The binder covered a mostly helical surface of a bacterial HPr family phosphocarrier protein, where exposed isoleucines and methionines formed a hydrophobic patch bordered by polar and charged side chains. Nothing was measured in an assay; all structures and effects on binding were predicted by a model.

Target sequence: MASANGKVTLVNRYGLHQRPAMKVIETSSRFKSDIFLFKGEQRCNAKSIIDVIMLAAEKGTELRVEASGDDAPQAVAALEELFANKFNLGDE

Starting design, an 81-residue minibinder: SMREKVRALFEKLEESVDDPEDFPDLAKRALKVLKANPELQKTWLQILYALVDMARKKYPSEELDELIDEVVEANYDAFYN

Backbone model:
């Protein structure tokens, strides 16, 4: 039973609005692991567009990433890369 | 409350996104509900846009092609209020 943890930061101008949120879903859904983002105590299923948008994470927000499953390390790494690359959306 | 009803509607919507028989009608209903409840629009129109766009990538639907234009317009108006 594998697990992995990481941290990501929103560095894009408008934070976690619908377009970055869709990229989170696309990335998270490639993995079989359960994946959660945390903004403080607020828990977010990274495979749910409702949860991700409701997180309302703004620029500068740090989120914890927790994944569990056989591909958990790869899932965390993929999300860390996605946030670091500003969701491949420029500075939206 | 209306917030709880909208959340429940959207949970059904998210569960049905892959179902071309159910999702388009639910999405139209969701837009109608949000137009009647302006205070809920900023967050929930973003969610509606994402779900409609996701469905359009999974199957062809003239209903969703027409709907996405309405959602984009409503989302723009809500964003700039």
């Amino acid at each position: 039973m594998a697990s992995a943890n990481g941290k990501v930061t929103l560095v894009n101008r408008y934070g976690l609005h619908q377009r970055p949120a869709m990229k989170v879903i696309e990335t998270s859904s490639r993995f079989k692991s359960d994946i959660f983002l945390f903004k403080g105590e607020q828990r977010c299923n990274a495979k749910s567009i409702i949860d991700v948008i409701m997180l309302a994470a703004e620029k500068g927000t740090e989120l914890r990433v927790e994944a569990s499953g056989d591909d958990a390390p790869q899932a965390v790494a993929a999300l860390e890369e996605l946030f670091a690359n500003k969701f491949n959306l420029g500075d939206e | 409350s209306m917030r709880e009803k909208v959340r429940a509607l959207f949970e059904k919507l998210e569960e049905s996104v892959d179902d071309p028989e159910d999702f388009p009608d639910l999405a139209k209903r969701a837009l109608k509900v949000l137009k009647a409840n302006p205070e809920l629009q900023k967050t929930w129109l973003q969610i509606l846009y994402a779900l409609v766009d996701m469905a359009r990538k999974k199957y062809p639907s003239e209903e969703l092609d027409e709907l996405i234009d309405e959602v984009v317009e409503a989302n723009y108006d809500a964003f700039y209020n």

The target's patch comprised Met22, Ile49, Ile50, Ile53 and Met54, with Gln18, Ser48 and Asp51 at its edges. Binder helix 3 lay across it, while Arg7 and Glu14 on binder helix 1 made polar contacts at the border. This design served as the first lead.

## Variant 1: F10L and Q46R

The F10L and Q46R variant was assessed against the current lead, and its predicted binding was far worse. Binder position 10, on helix 1, only grazed target Ile50 with either side chain. On helix 3, Gln46 had hydrogen-bonded to the backbone of target Gln18 and rested against target Gln18 and Ile53. Arginine kept only the packing with Gln18. That loss may have mattered, but the two changes were not separated.

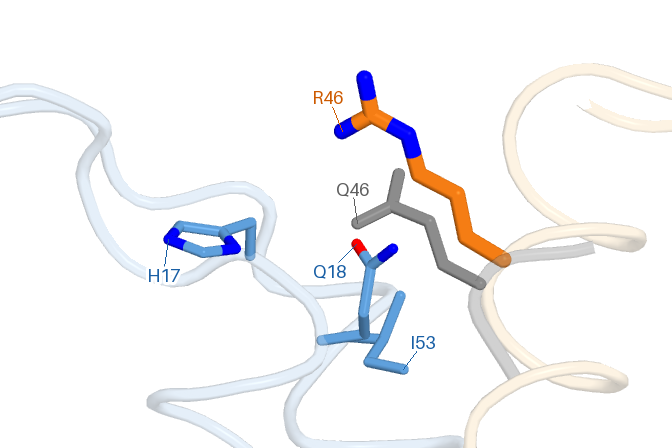
Q46R beside target His17, Gln18 and Ile53, with the old side chain in gray, the new one in orange and target residues in blue. The close-ups each come from a single predicted structure, whose polar contacts are dashed; the discussion ignores those that don't recur across predictions.

## Variant 2: R7L and Q46F

R7L with Q46F, compared with the current lead, was predicted to reduce affinity. Leucine at binder position 7 gave up the salt bridge to target Asp51 and most of the contact with Ile50. Binder Phe46 added packing with target Met22 and Ile49 but could not make the backbone hydrogen bond. The extra hydrophobic contact apparently did not repay the pair's losses.

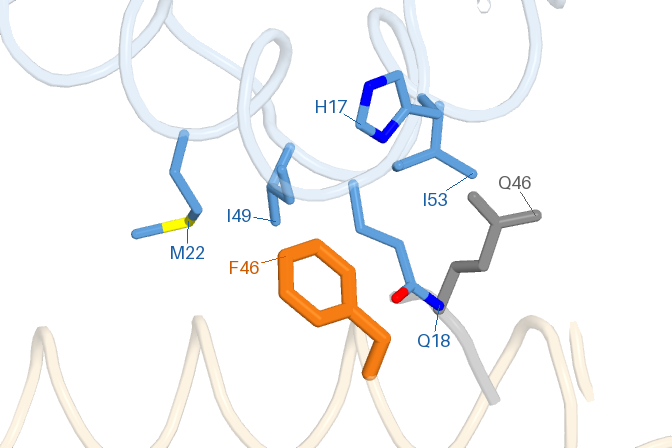
Q46F among target Gln18, Met22, Ile49 and Ile53.

## Variant 3: I47M and N75S

With I47M and N75S, affinity was expected to fall sharply. Binder Ile47 had sat against target Ile50, Ile53 and Met54, whereas Asn75 on binder helix 4 scarcely reached target Gln18. The variant could not be placed reliably on the target, so its contacts were unknown. The central location of Ile47 made its replacement the likelier cause, though this was not isolated.

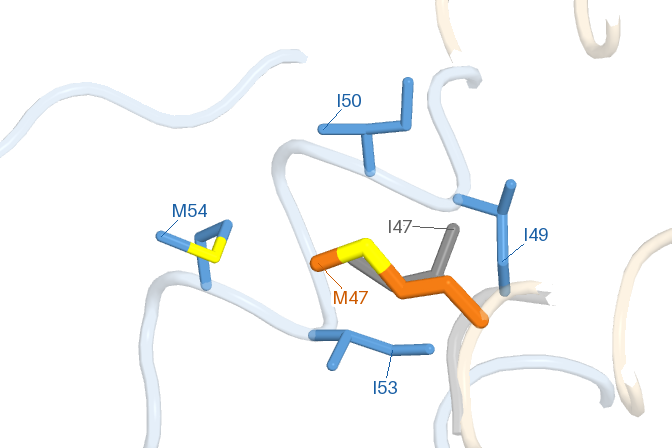
I47M with target Ile49, Ile50, Ile53 and Met54.

## Variant 4: E14T and A50M

Set against the current lead, the E14T and A50M variant showed much poorer modelled binding. Binder Glu14 had hydrogen-bonded to target Ser48 and the backbone of Ile49, and the shorter threonine made neither bond. Binder Ala50, on helix 3, had fitted against target Met22 and Ile49. Methionine also reached target Gln18, Ala21 and Ile53, but binder Tyr49 and Asp53 came away from Met22. Lost hydrogen bonds, crowding or both could have been responsible.

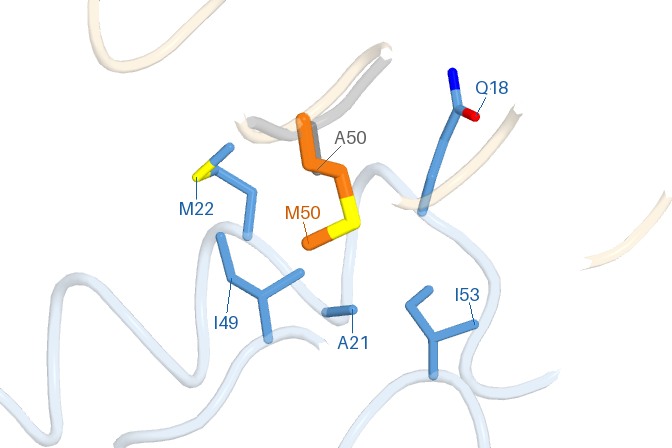
A50M among target Gln18, Ala21, Met22, Ile49 and Ile53.

## Variant 5: Q46Y

Q46Y was predicted to reduce affinity greatly relative to the current lead. Like glutamine, binder Tyr46 bonded to the backbone of target Gln18 and lay against Gln18 and Ile53. However, the binder shifted: its Ile47 left target Met54, and its Tyr49 left target Gln18 and Met22. The bulky ring seemed to keep the local contacts at its neighbours' expense.

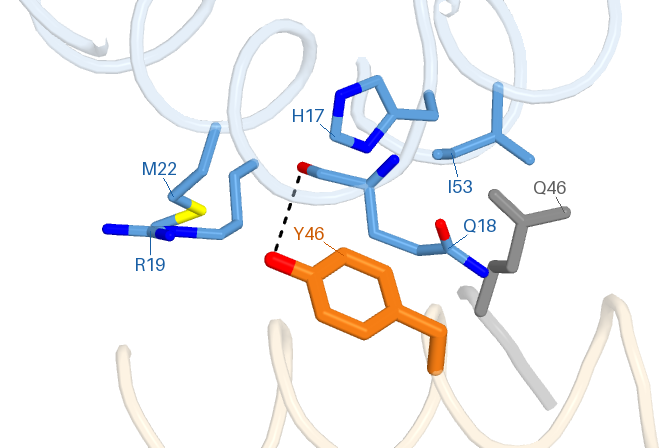
Q46Y near target Gln18, Arg19, Met22 and Ile53.

## Variant 6: D53E

With D53E, affinity was expected to increase, and this variant became the current lead. Binder residue 53, on helix 3, leaned on target Met22 both before and after. Glutamate's extra methylene may have allowed a better fit with the same charge. The contacts did not explain the gain, since binder Gln46 lost its hydrogen bond and binder Tyr49 its contact with Met22 in this model.

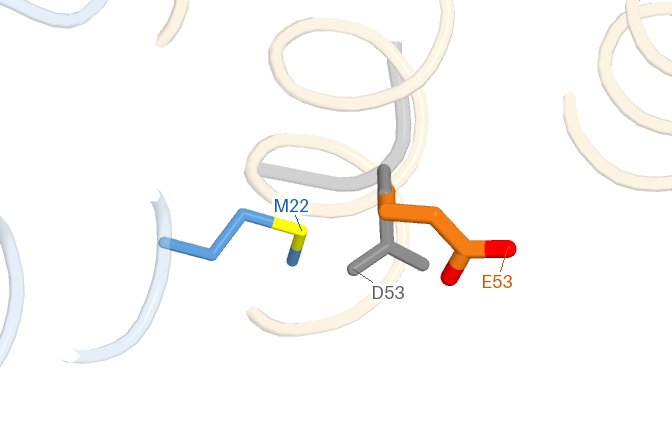
D53E next to target Met22.

## Variant 7: E53I

The E53I variant was weighed against the current lead, and its computed binding was worse. The binder's new isoleucine met target Met22 as glutamate had, so the contacts offered no explanation. A flexible, charged side chain may have suited this spot better than a branched hydrophobic one. Glu53 was kept.

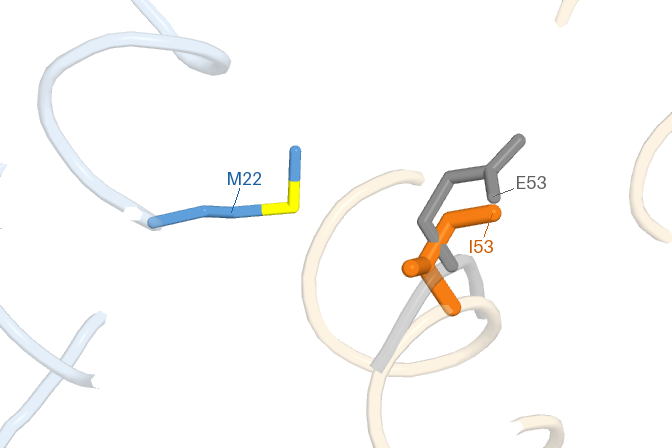
E53I alongside target Met22.

## Variant 8: T43I and W44Y

T43I with W44Y, compared with the current lead, was predicted to enhance affinity, and both changes were carried forward. On binder helix 3, Thr43 had only brushed target Ile53 and Met54, whereas isoleucine packed against both. The binder's aromatic residue at position 44 switched from target Ile50 to Met54. Fuller hydrophobic cover of this end of the patch plausibly helped, although neither change could be credited alone.

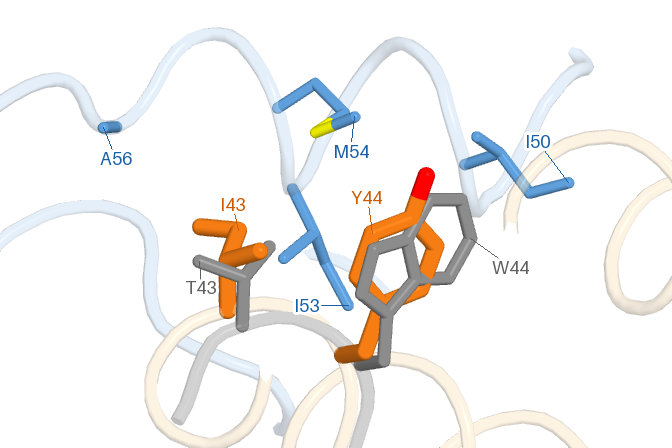
T43I and W44Y with target Ile50, Ile53, Met54 and Ala56.

## Variant 9: M54R

With M54R, affinity was expected to drop far below that of the current lead. The binder's own Met54, on helix 3, had rested on target Ile49, and arginine found no stable partner on the target. Putting a charge in place of that nonpolar contact probably left Ile49 poorly covered.

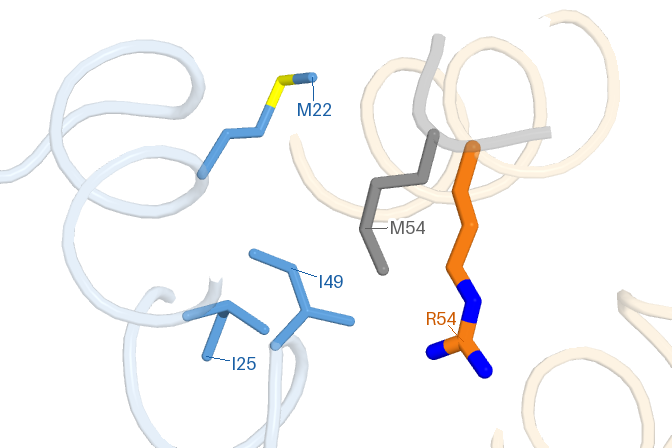
Binder change M54R near target Met22, Ile25 and Ile49.

## Variant 10: I47V

The I47V variant was compared with the current lead, and its predicted binding was weaker. One carbon smaller, binder Val47 still reached target Ile53 but no longer Ile50 or Met54. Binder Tyr44 also lost target Met54. Valine appeared too short to fill the centre of the interface.

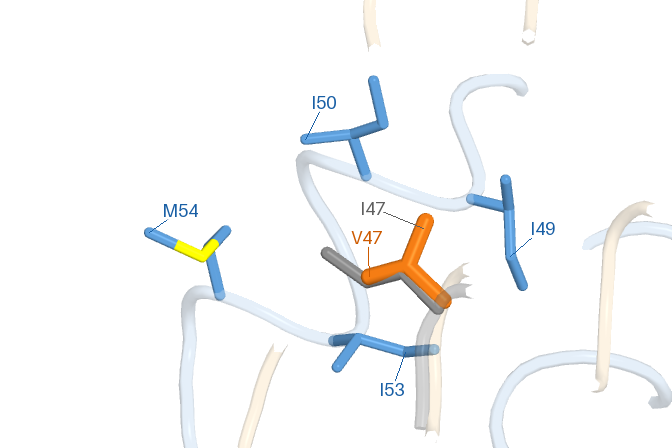
I47V facing target Ile49, Ile50, Ile53 and Met54.

## Variant 11: I47A and A50G

I47A with A50G was predicted to reduce affinity severely relative to the current lead. No dependable arrangement of the complex emerged, so new contacts could not be read. Both changes removed binder atoms that had covered the target's hydrophobic patch, and glycine may also have loosened helix 3. Their separate effects remained unknown.

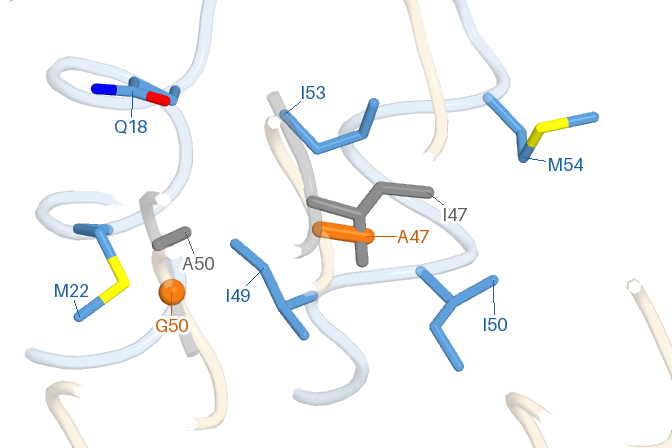
I47A and A50G with target Gln18, Met22, Ile49, Ile50, Ile53 and Met54.

## Variant 12: N75Q

With N75Q, affinity was expected to rise, and the change joined the current lead. From binder helix 4, Asn75 had made only glancing contact with target Gln18, whereas glutamine formed a hydrogen bond to it. The extra methylene presumably brought the same amide group within reach.

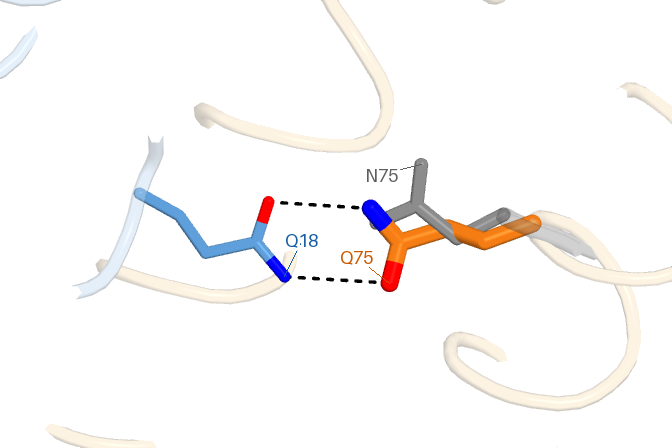
N75Q beside target Gln18.

## Variant 13: I47L

The I47L variant was assessed against the current lead, and its modelled binding was worse. Binder Leu47 kept target Ile50 and Ile53 but exchanged Met54 for Ile49. Binder Glu14 and Gln46 also lost their hydrogen bonds to the target. Since leucine and isoleucine are the same size, this suggested that the branching at position 47 helped seat the surrounding interface.

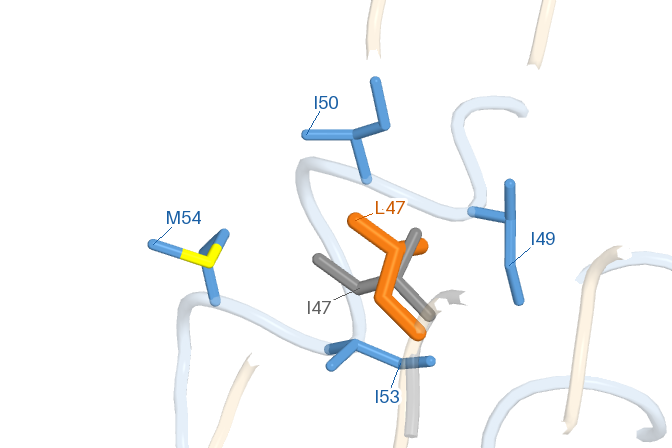
I47L among target Ile49, Ile50, Ile53 and Met54.

## Variant 14: Y49H

Y49H, compared with the current lead, was predicted to lower affinity. Tyr49 on binder helix 3 had spanned target Gln18 and Met22. Histidine gained a hydrogen bond to Gln18 but let go of Met22, and binder Gln75 lost its own bond to Gln18. The smaller ring seemed to trade one hydrogen bond for another while covering less hydrophobic surface.

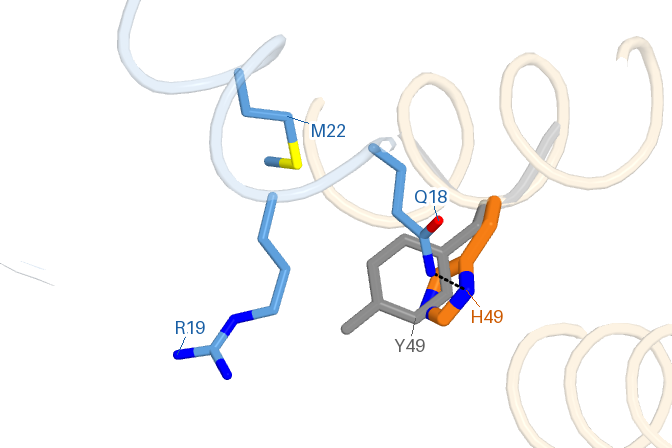
Y49H near target Gln18, Arg19 and Met22.

## Variant 15: E11D

With E11D, affinity was expected to stay about the same. Either acidic side chain at this position on binder helix 1 only skimmed target Ile50, so shortening it probably disturbed little. The current lead kept Glu11.

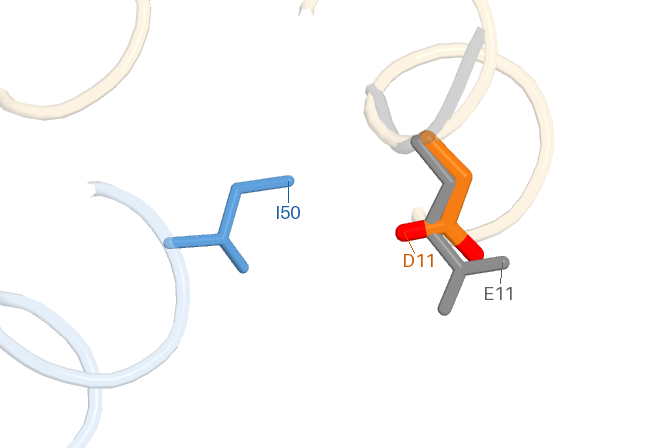
E11D next to target Ile50.

## Variant 16: A50V and Q75E

Weighed against the current lead, the A50V and Q75E variant had far worse predicted binding. Binder Val50 added target Gln18 to its contacts with Met22 and Ile49, and binder Glu75 kept the hydrogen bond to Gln18. Target Met22 lost binder Tyr49 and met binder Lys57 instead. Valine may have crowded a close fit, but the new charge at position 75 could also have contributed.

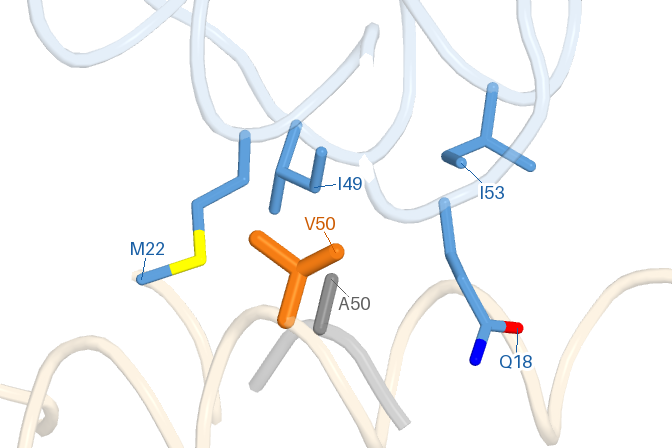
A50V with target Gln18, Met22, Ile49 and Ile53.

## Variant 17: I43W and Q46L

I43W with Q46L was predicted to weaken affinity relative to the current lead. Binder Trp43 stayed on target Met54 and extended to Ala56 in a target loop. Binder Leu46 kept the packing with target Gln18 and Ile53 but lacked the backbone hydrogen bond, and binder Tyr49 slipped off target Met22. Either the missing amide or the larger ring may have been costly.

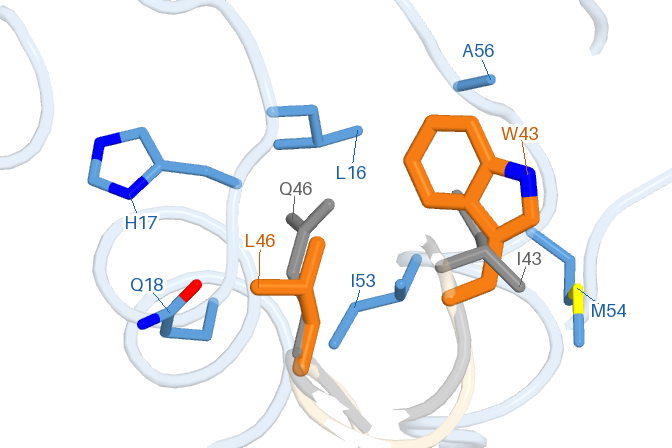
Q46L and I43W among target His17, Gln18, Ile53, Met54 and Ala56.

## The resulting design

The best design was variant 12, which carried T43I, W44Y, D53E and N75Q. It was predicted to bind far better than the starting design, and its interface was modelled with confidence.

Final sequence: SMREKVRALFEKLEESVDDPEDFPDLAKRALKVLKANPELQKIYLQILYALVEMARKKYPSEELDELIDEVVEAQYDAFYN

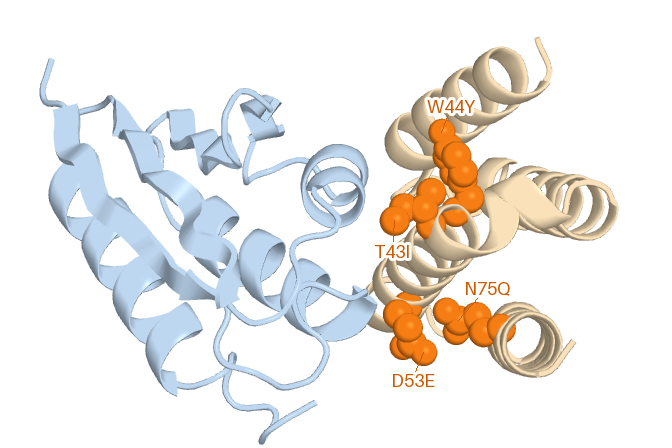
The whole final complex, with the target in pale blue, the binder in pale orange and the side chains that differ from the start as orange spheres.

## What this target wanted from a binder

The predictions favoured a helix fitted closely to the hydrophobic patch. At its centre, binder position 47 was best served by isoleucine, which touched target Ile50, Ile53 and Met54; even valine and leucine fell short. Binder Ala50 lay against target Met22 and Ile49, and every variant replacing it fared much worse, although each carried a second change. Nonpolar binder residues at positions 51 and 54 suited target Ile49, while the binder's Ile43 and Tyr44, favoured as a pair, covered target Met54.

At the border, the models favoured polar side chains long enough to reach their partners. Binder Gln46 and Gln75 hydrogen-bonded to target Gln18, and binder Glu14 to target Ser48 and the Ile49 backbone. Binder Arg7 and Lys57 formed salt bridges with target Asp51 and Glu26, respectively, though the contributions of Arg7, Glu14 and Lys57 were never isolated. Beside target Met22, the preferred binder residues were Tyr49 and Glu53.

The predictions argued against shrinking or reshaping binder Ile47, placing arginine at binder position 54, putting a bulky ring at position 46 and, less certainly, altering Ala50. New contacts generally did not improve predicted binding when they came at the cost of established hydrogen bonds or neighbouring packing.